The target is a bacterial ferrous iron transporter FeoA-like domain-containing protein.

Target sequence: MMPLSMANIGEKVVIKRINGRDEIKIHLAELGFIPDSEVMIVNKVGKNFILQVKESRIAIDNSMANRIMI

Starting binder sequence: SEQEKKDAEEVTGLLIIELQKGLGWLIGSDEDMAIFEKRMERLEEKVKGLKISKKELERMKREFREAFRKELEEARAQ

The predicted pose of the binder on its target:
Amino acid sequence: MMPLSMANIGEKVVIKRINGRDEIKIHLAELGFIPDSEVMIVNKVGKNFILQVKESRIAIDNSMANRIMI
Amino acid sequence: SEQEKKDAEEVTGLLIIELQKGLGWLIGSDEDMAIFEKRMERLEEKVKGLKISKKELERMKREFREAFRKELEEARAQ
């Protein structure tokens, strides 16, 4: 199990777990980041990421990407 | 310094918010980039009191601008 930040660009991965406080988990879940969801890094912006989640492109920082376990 | 690190993290957070908003209204038109640039200009007002050099701020803005441009180009290629 590793953080999403270590995945390769273009690699479809499946979320195993979200780490963090309930507020952060709820926020990520509202964006589509929940266990068993498929996600892919489509671009990196410095240490930050643009992700494909379902039909959406979502920007998250490195801290949030490290909370998403795959 | 610790204050500079905290302020850079705050600027990153603001840039992520603007990028996320831009991705939400992106339609693949030339106007998309102009709107994003206007929001980048407004961001400077929000960070006015933070301890971040103009050089670092412009570098960070450039990174996010280029990321948005790449997304715009991908959307237009669809």

All structures and binding changes here come from a model's predictions for each variant, not from measurements.

## Candidate 1: E71→K

The edit E71→K, in the binder's third helix, is predicted to diminish binding relative to the starting design. E71 lies against target I50 and forms a salt bridge with target R57, whereas the model cannot place the lysine variant with confidence. Reversing the charge probably turns an attraction to R57 into a repulsion. E71 stays.

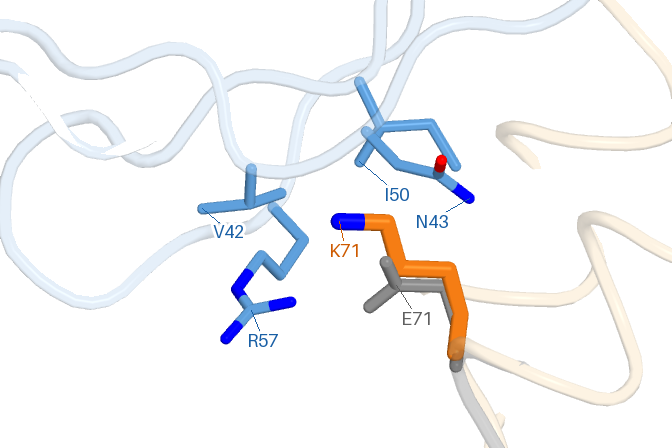
E71→K laid onto the earlier design's pose, with the old side chain in gray, the new one in orange and target V42, N43, I50 and R57 in blue. Here and below, any dashes link polar atoms that lie close in one sampled model; only those that persist from model to model count as bonds in the text.

## Candidate 2: L19→M

In the first helix, L19→M leaves predicted binding about the same. Leucine rests against target I50 and A59, and methionine reaches the same residues. Both side chains are nonpolar and similar in volume, which may be why this hydrophobic patch accepts either. With nothing gained, the design keeps L19.

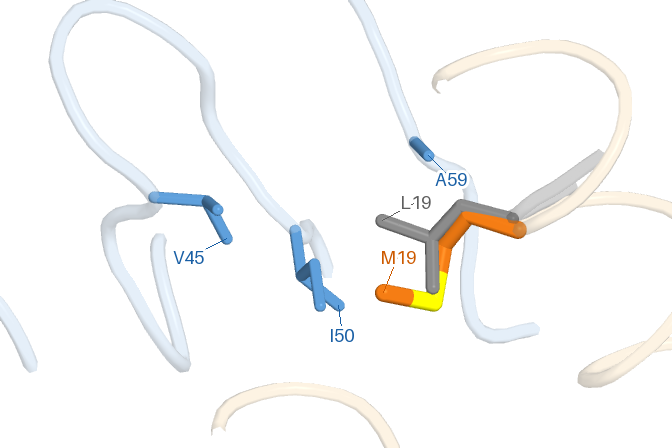
L19→M beside target V45, I50 and A59.

## Candidate 3: Q20→N

With Q20→N in the first helix, the design is far more likely to bind, by the model. Q20 touches target I58 and hydrogen-bonds to the backbone of target A59, in a strand. N20 keeps a hydrogen bond to that backbone but sits against A59 itself, while binder L23 loses its contact with target I50.

Asparagine carries the same amide as glutamine on a chain one carbon shorter. It may suit the distance to the strand better and give up less freedom on bonding, though the contacts alone do not account for so large a gain. N20 is carried forward.

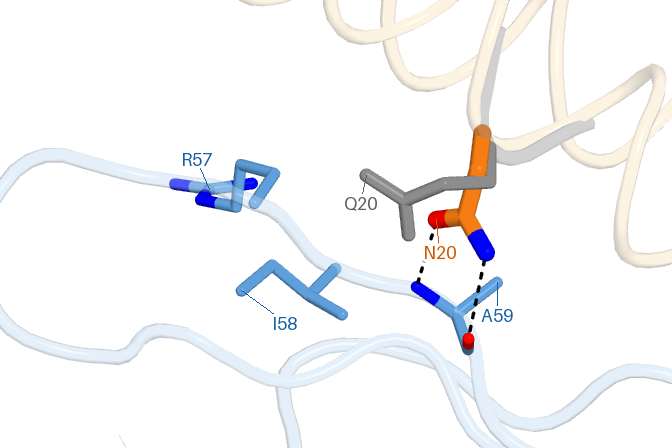
Q20→N with target R57, I58 and A59.

## Candidate 4: F64→W

The third-helix edit F64→W is predicted to destabilize the complex greatly, compared with the best design so far. F64 leans on target V45, and the larger tryptophan also reaches target N48, I50 and A59. The binder shifts, however: its E71 picks up target V42, but its I16 loses target N48 and its L19 comes away from target I50 and A59.

The indole ring seems to take over surface that the first helix was using. A side chain can gain contacts of its own while the interface as a whole suffers, and F64 is retained.

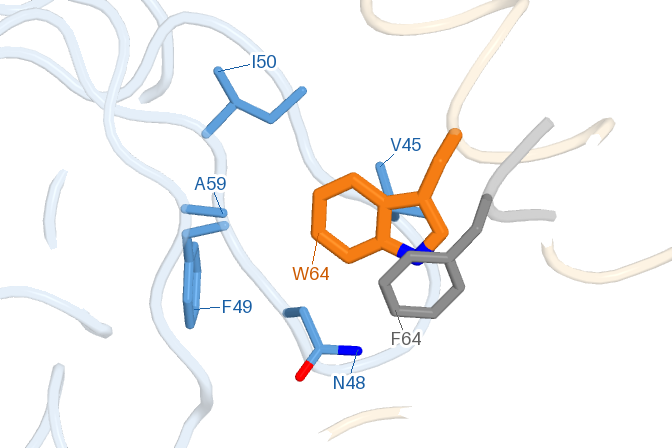
F64→W among target V45, N48, F49, I50 and A59.

## Candidate 5: F64→L

At the same position, the predicted effect of F64→L is strongly negative. Phenylalanine's contact with target V45 gives way to a complex with no reliable arrangement. Leucine is still hydrophobic, but it is smaller and lacks the flat ring, suggesting that shape matters here as well as nonpolar character. The edit is dropped.

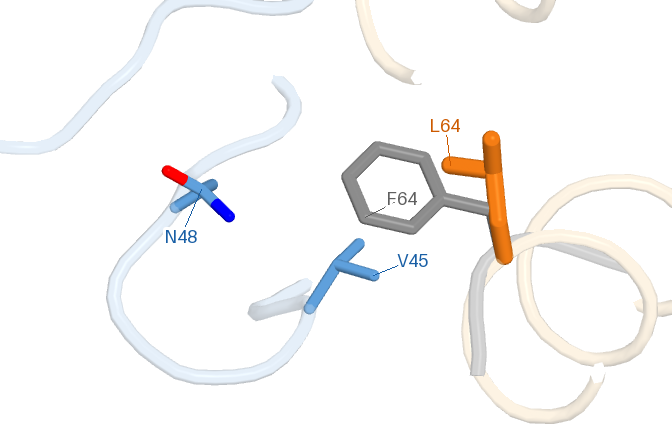
F64→L overlaid on the earlier design's pose, near target V45 and N48.

## Candidate 6: F64→S

F64→S makes the design much less likely to bind, by the model. Serine is small and polar, with little surface to offer target V45 in place of the ring, and the binder's position becomes uncertain. Since larger and smaller replacements both fare poorly, phenylalanine appears closely matched to this space, and it remains.

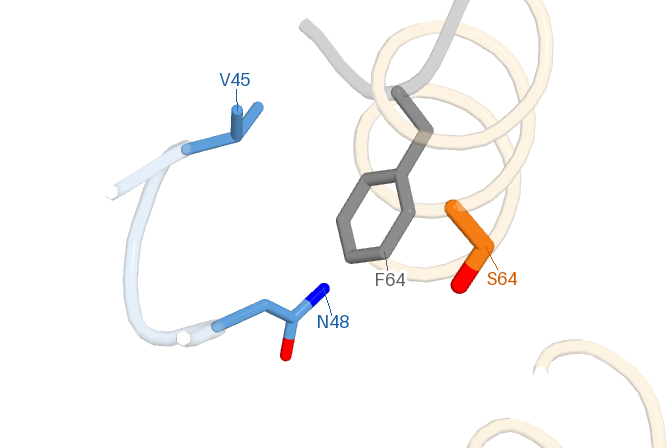
F64→S next to target V45 and N48.

## Candidate 7: T12→H

Back in the first helix, T12→H is predicted to diminish binding sharply. T12 only grazes target N48 and D61, yet with histidine the model finds no dependable way to seat the binder. The rigid imidazole ring may be too bulky for this spot. A position that makes little contact is not necessarily free to vary, and the edit is set aside.

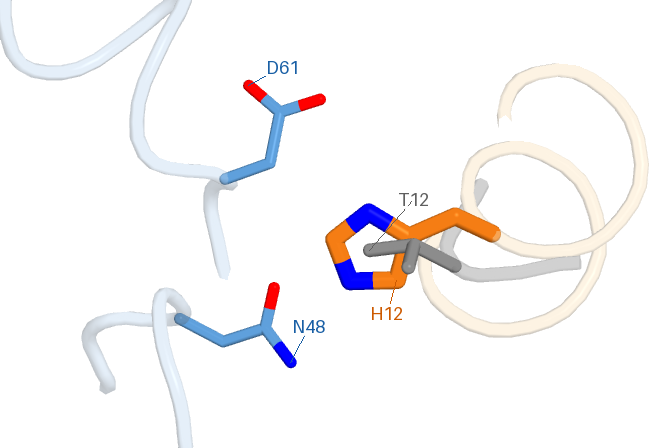
T12→H with target N48 and D61.

## Candidate 8: F64→I and E71→D

Together, the third-helix edits F64→I and E71→D have a large negative predicted effect. In the best design so far, F64 meets target V45 while E71 touches target I50 and pairs with target R57. The variant's placement is too uncertain to assign new contacts.

Isoleucine removes the ring, and aspartate keeps the negative charge but shortens its reach. The earlier results at position 64 make isoleucine a plausible cause, but the two effects cannot be separated. Neither edit is kept.

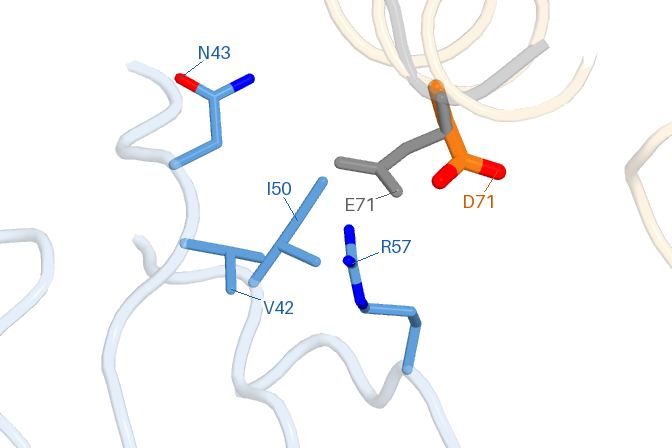
E71→D superimposed on the earlier design's pose, with target V42, N43, I50 and R57.

## Candidate 9: T12→Y and E71→N

Combining T12→Y with E71→N is predicted to destabilize the complex severely. The model gives no trustworthy picture of either new side chain against the target. Tyrosine puts a large ring where threonine just brushes target N48 and D61, and neutral asparagine cannot reproduce the salt bridge from E71 to target R57. Either change could be responsible, and both are discarded.

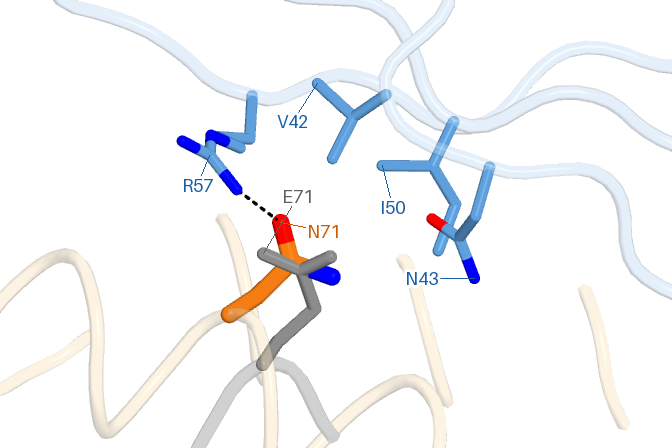
E71→N near target V42, N43, I50 and R57.

## Candidate 10: I16→Y

By the model, I16→Y in the first helix leaves the design far less likely to bind. I16 nestles among target N48, A59, I60 and D61, while the tyrosine variant has no well-defined position on the target. A site that accommodates a compact, branched side chain probably lacks room for a long ring with a polar tip. I16 is retained.

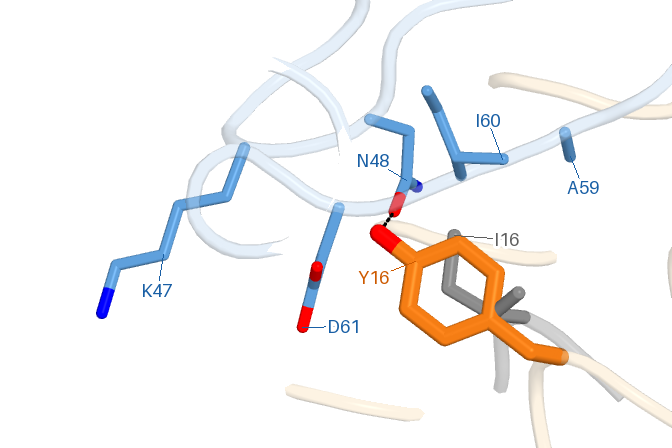
I16→Y among target K47, N48, A59, I60 and D61.

## Candidate 11: I16→V and N20→R

The predicted effect of I16→V with N20→R, a turn apart on the first helix, is strongly negative. Both original residues touch target A59, with N20 bonding to its backbone, and no reliable contacts can be read for their replacements.

Valine trims a carbon from the packing at position 16. Arginine replaces a short amide with a long, charged chain that may be unable to make the same close hydrogen bond. Their shares of the loss are unknown, and the best design so far is unchanged.

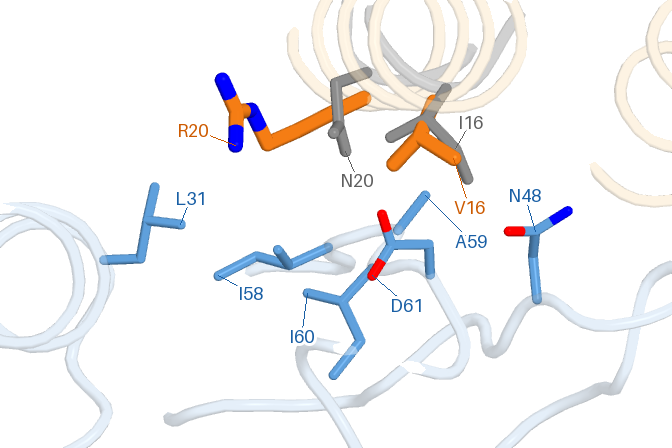
I16→V and N20→R with target L31, N48, I58, A59, I60 and D61.

## Candidate 12: T12→Y and A67→S

T12→Y, this time paired with A67→S in the third helix, is predicted to diminish binding greatly. Where T12 hardly meets the target, Y12 lies against target K47 and D61 and hydrogen-bonds to the backbone of target N48. S67 exchanges alanine's contact with target V45 for a hydrogen bond to N48.

Other binder residues change partners too. E63 gains contact with target G46 and a hydrogen bond to the backbone of target K47, F64 moves from target V45 to N48, and I16 loses target N48 and A59. New hydrogen bonds must pay for displacing water, and these apparently do not make up for the lost hydrophobic packing. Neither edit can be blamed alone, and neither is kept.

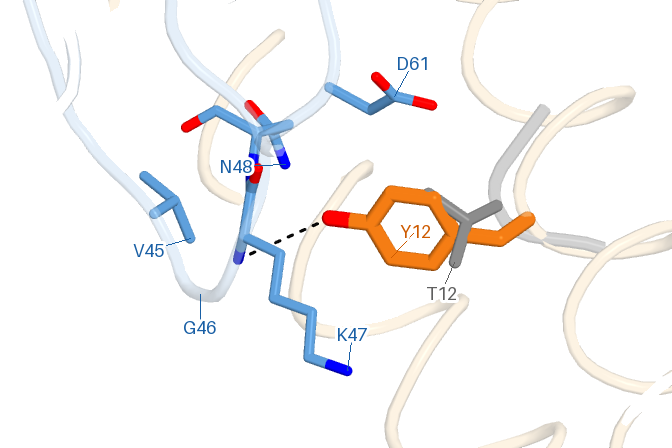
T12→Y alongside target V45, G46, K47, N48 and D61.

## Candidate 13: T12→N and K38→R

The pair T12→N and K38→R is predicted to boost binding. N12 turns threonine's glancing contact into a hydrogen bond with target N48. Position 38, in the second helix, has no consistent contact with the target as either lysine or arginine. Elsewhere, binder K70 loses its contact with target N43.

A small amide may be able to engage N48 without the crowding expected from histidine or tyrosine. That is the more obvious explanation, but neither edit is tested alone, so the credit belongs to the pair. Both enter the best design so far.

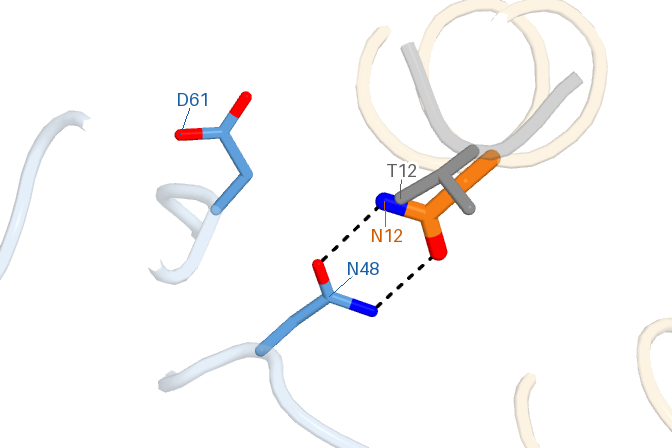
T12→N beside target N48 and D61.

## Candidate 14: L19→K and L23→V

With L19→K and L23→V in the first helix, the design is much less likely to bind, by the model. In the best design so far, L19 covers target I50 and A59, and L23 lies along target R57 and I58. The variant cannot be positioned with any certainty.

Unlike the methionine tolerated earlier, lysine would bring a charge onto a nonpolar patch, while valine may be too short to reach the partners of L23. Either could contribute, and both leucines stay.

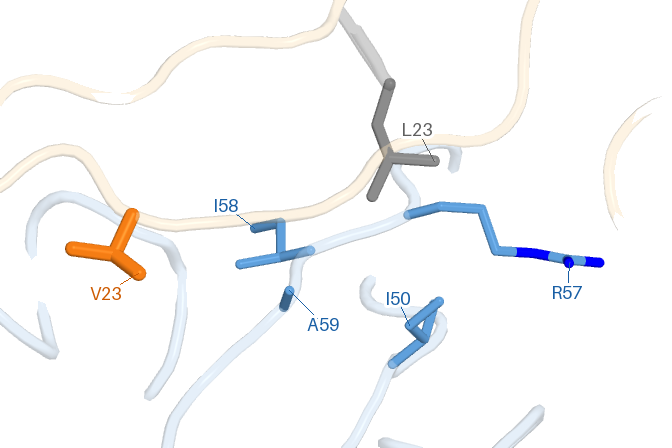
L23→V laid over the earlier design's pose, with target I50, R57, I58 and A59.

## Candidate 15: K46→R

The predicted effect of K46→R, in the binder's second helix, is about neutral. Neither side chain makes lasting contact with the target, and both are positively charged, so the interface has little reason to respond. The design keeps K46.

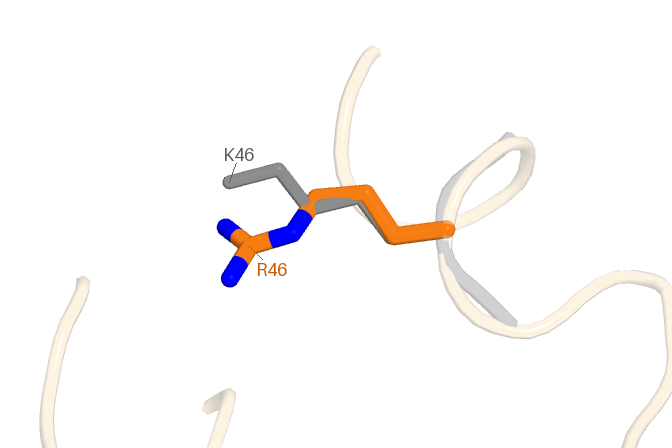
K46→R, with no target residue close enough to be drawn.

## Candidate 16: G24→K

G24→K, in the first helix, is predicted to stabilize the complex. Neither glycine nor lysine touches the target consistently, so contacts do not explain the gain. One possibility is that replacing flexible glycine with a better helix former steadies the helix bearing N20 and L23. The edit is kept.

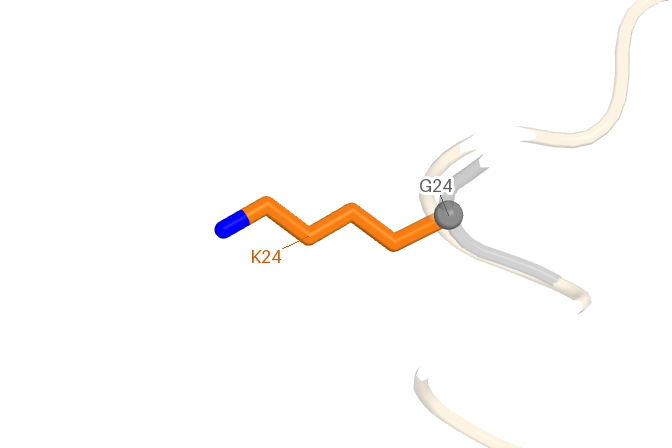
G24→K, with no target residue near enough to show.

## The overall best design

Candidate 16 is the overall best, carrying T12→N, Q20→N, G24→K and K38→R. By the model, it is far more likely to bind than the starting design, and its interface is predicted with confidence.

Final sequence: SEQEKKDAEEVNGLLIIELNKGLKWLIGSDEDMAIFERRMERLEEKVKGLKISKKELERMKREFREAFRKELEEARAQ

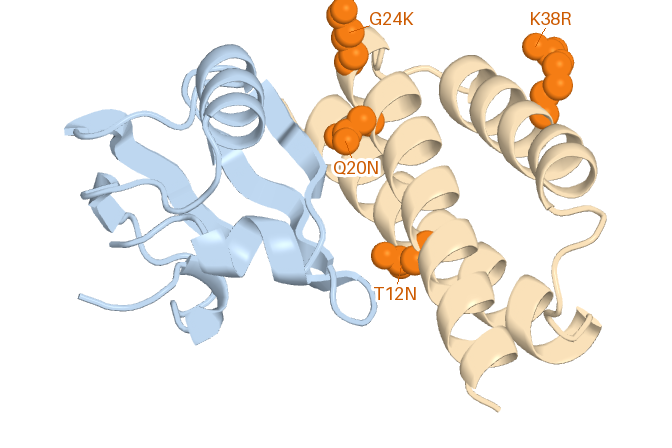
The whole final complex, with the target in pale blue, the binder in pale orange and the side chains that differ from the start as orange spheres.

## What this target wants from a binder

The predictions favor a binder that lays its first and third helices against the target's strands, with closely fitted nonpolar side chains flanked by polar ones. On the first helix, that means a compact, branched I16 against target N48, A59 and I60, leucine or methionine at position 19 over target I50 and A59, and L23 along target R57 and I58. Short amides supply the hydrogen bonds. N20, bonding to the backbone of target A59, brings the largest predicted gain, while N12, bonding to target N48, is favored in combination with R38. Lysine is preferred to glycine at position 24 despite having no steady partner.

On the third helix, the favored arrangement has F64 and the small A67 against target V45, with phenylalanine preferred to every replacement tried. The acidic E71 and E74 form salt bridges with target R57, and E71 also rests on target I50.

The predictions argue against resizing F64, placing bulky rings at positions 12 or 16, and reversing the charge at position 71. Paired edits suggest, less firmly, avoiding a charge at position 19, a long side chain at 20, a shorter one at 23 or a polar one at 67. Throughout, the model favors preserving the packing on target V45, I50 and A59 over adding contacts that displace I16, L19 or F64.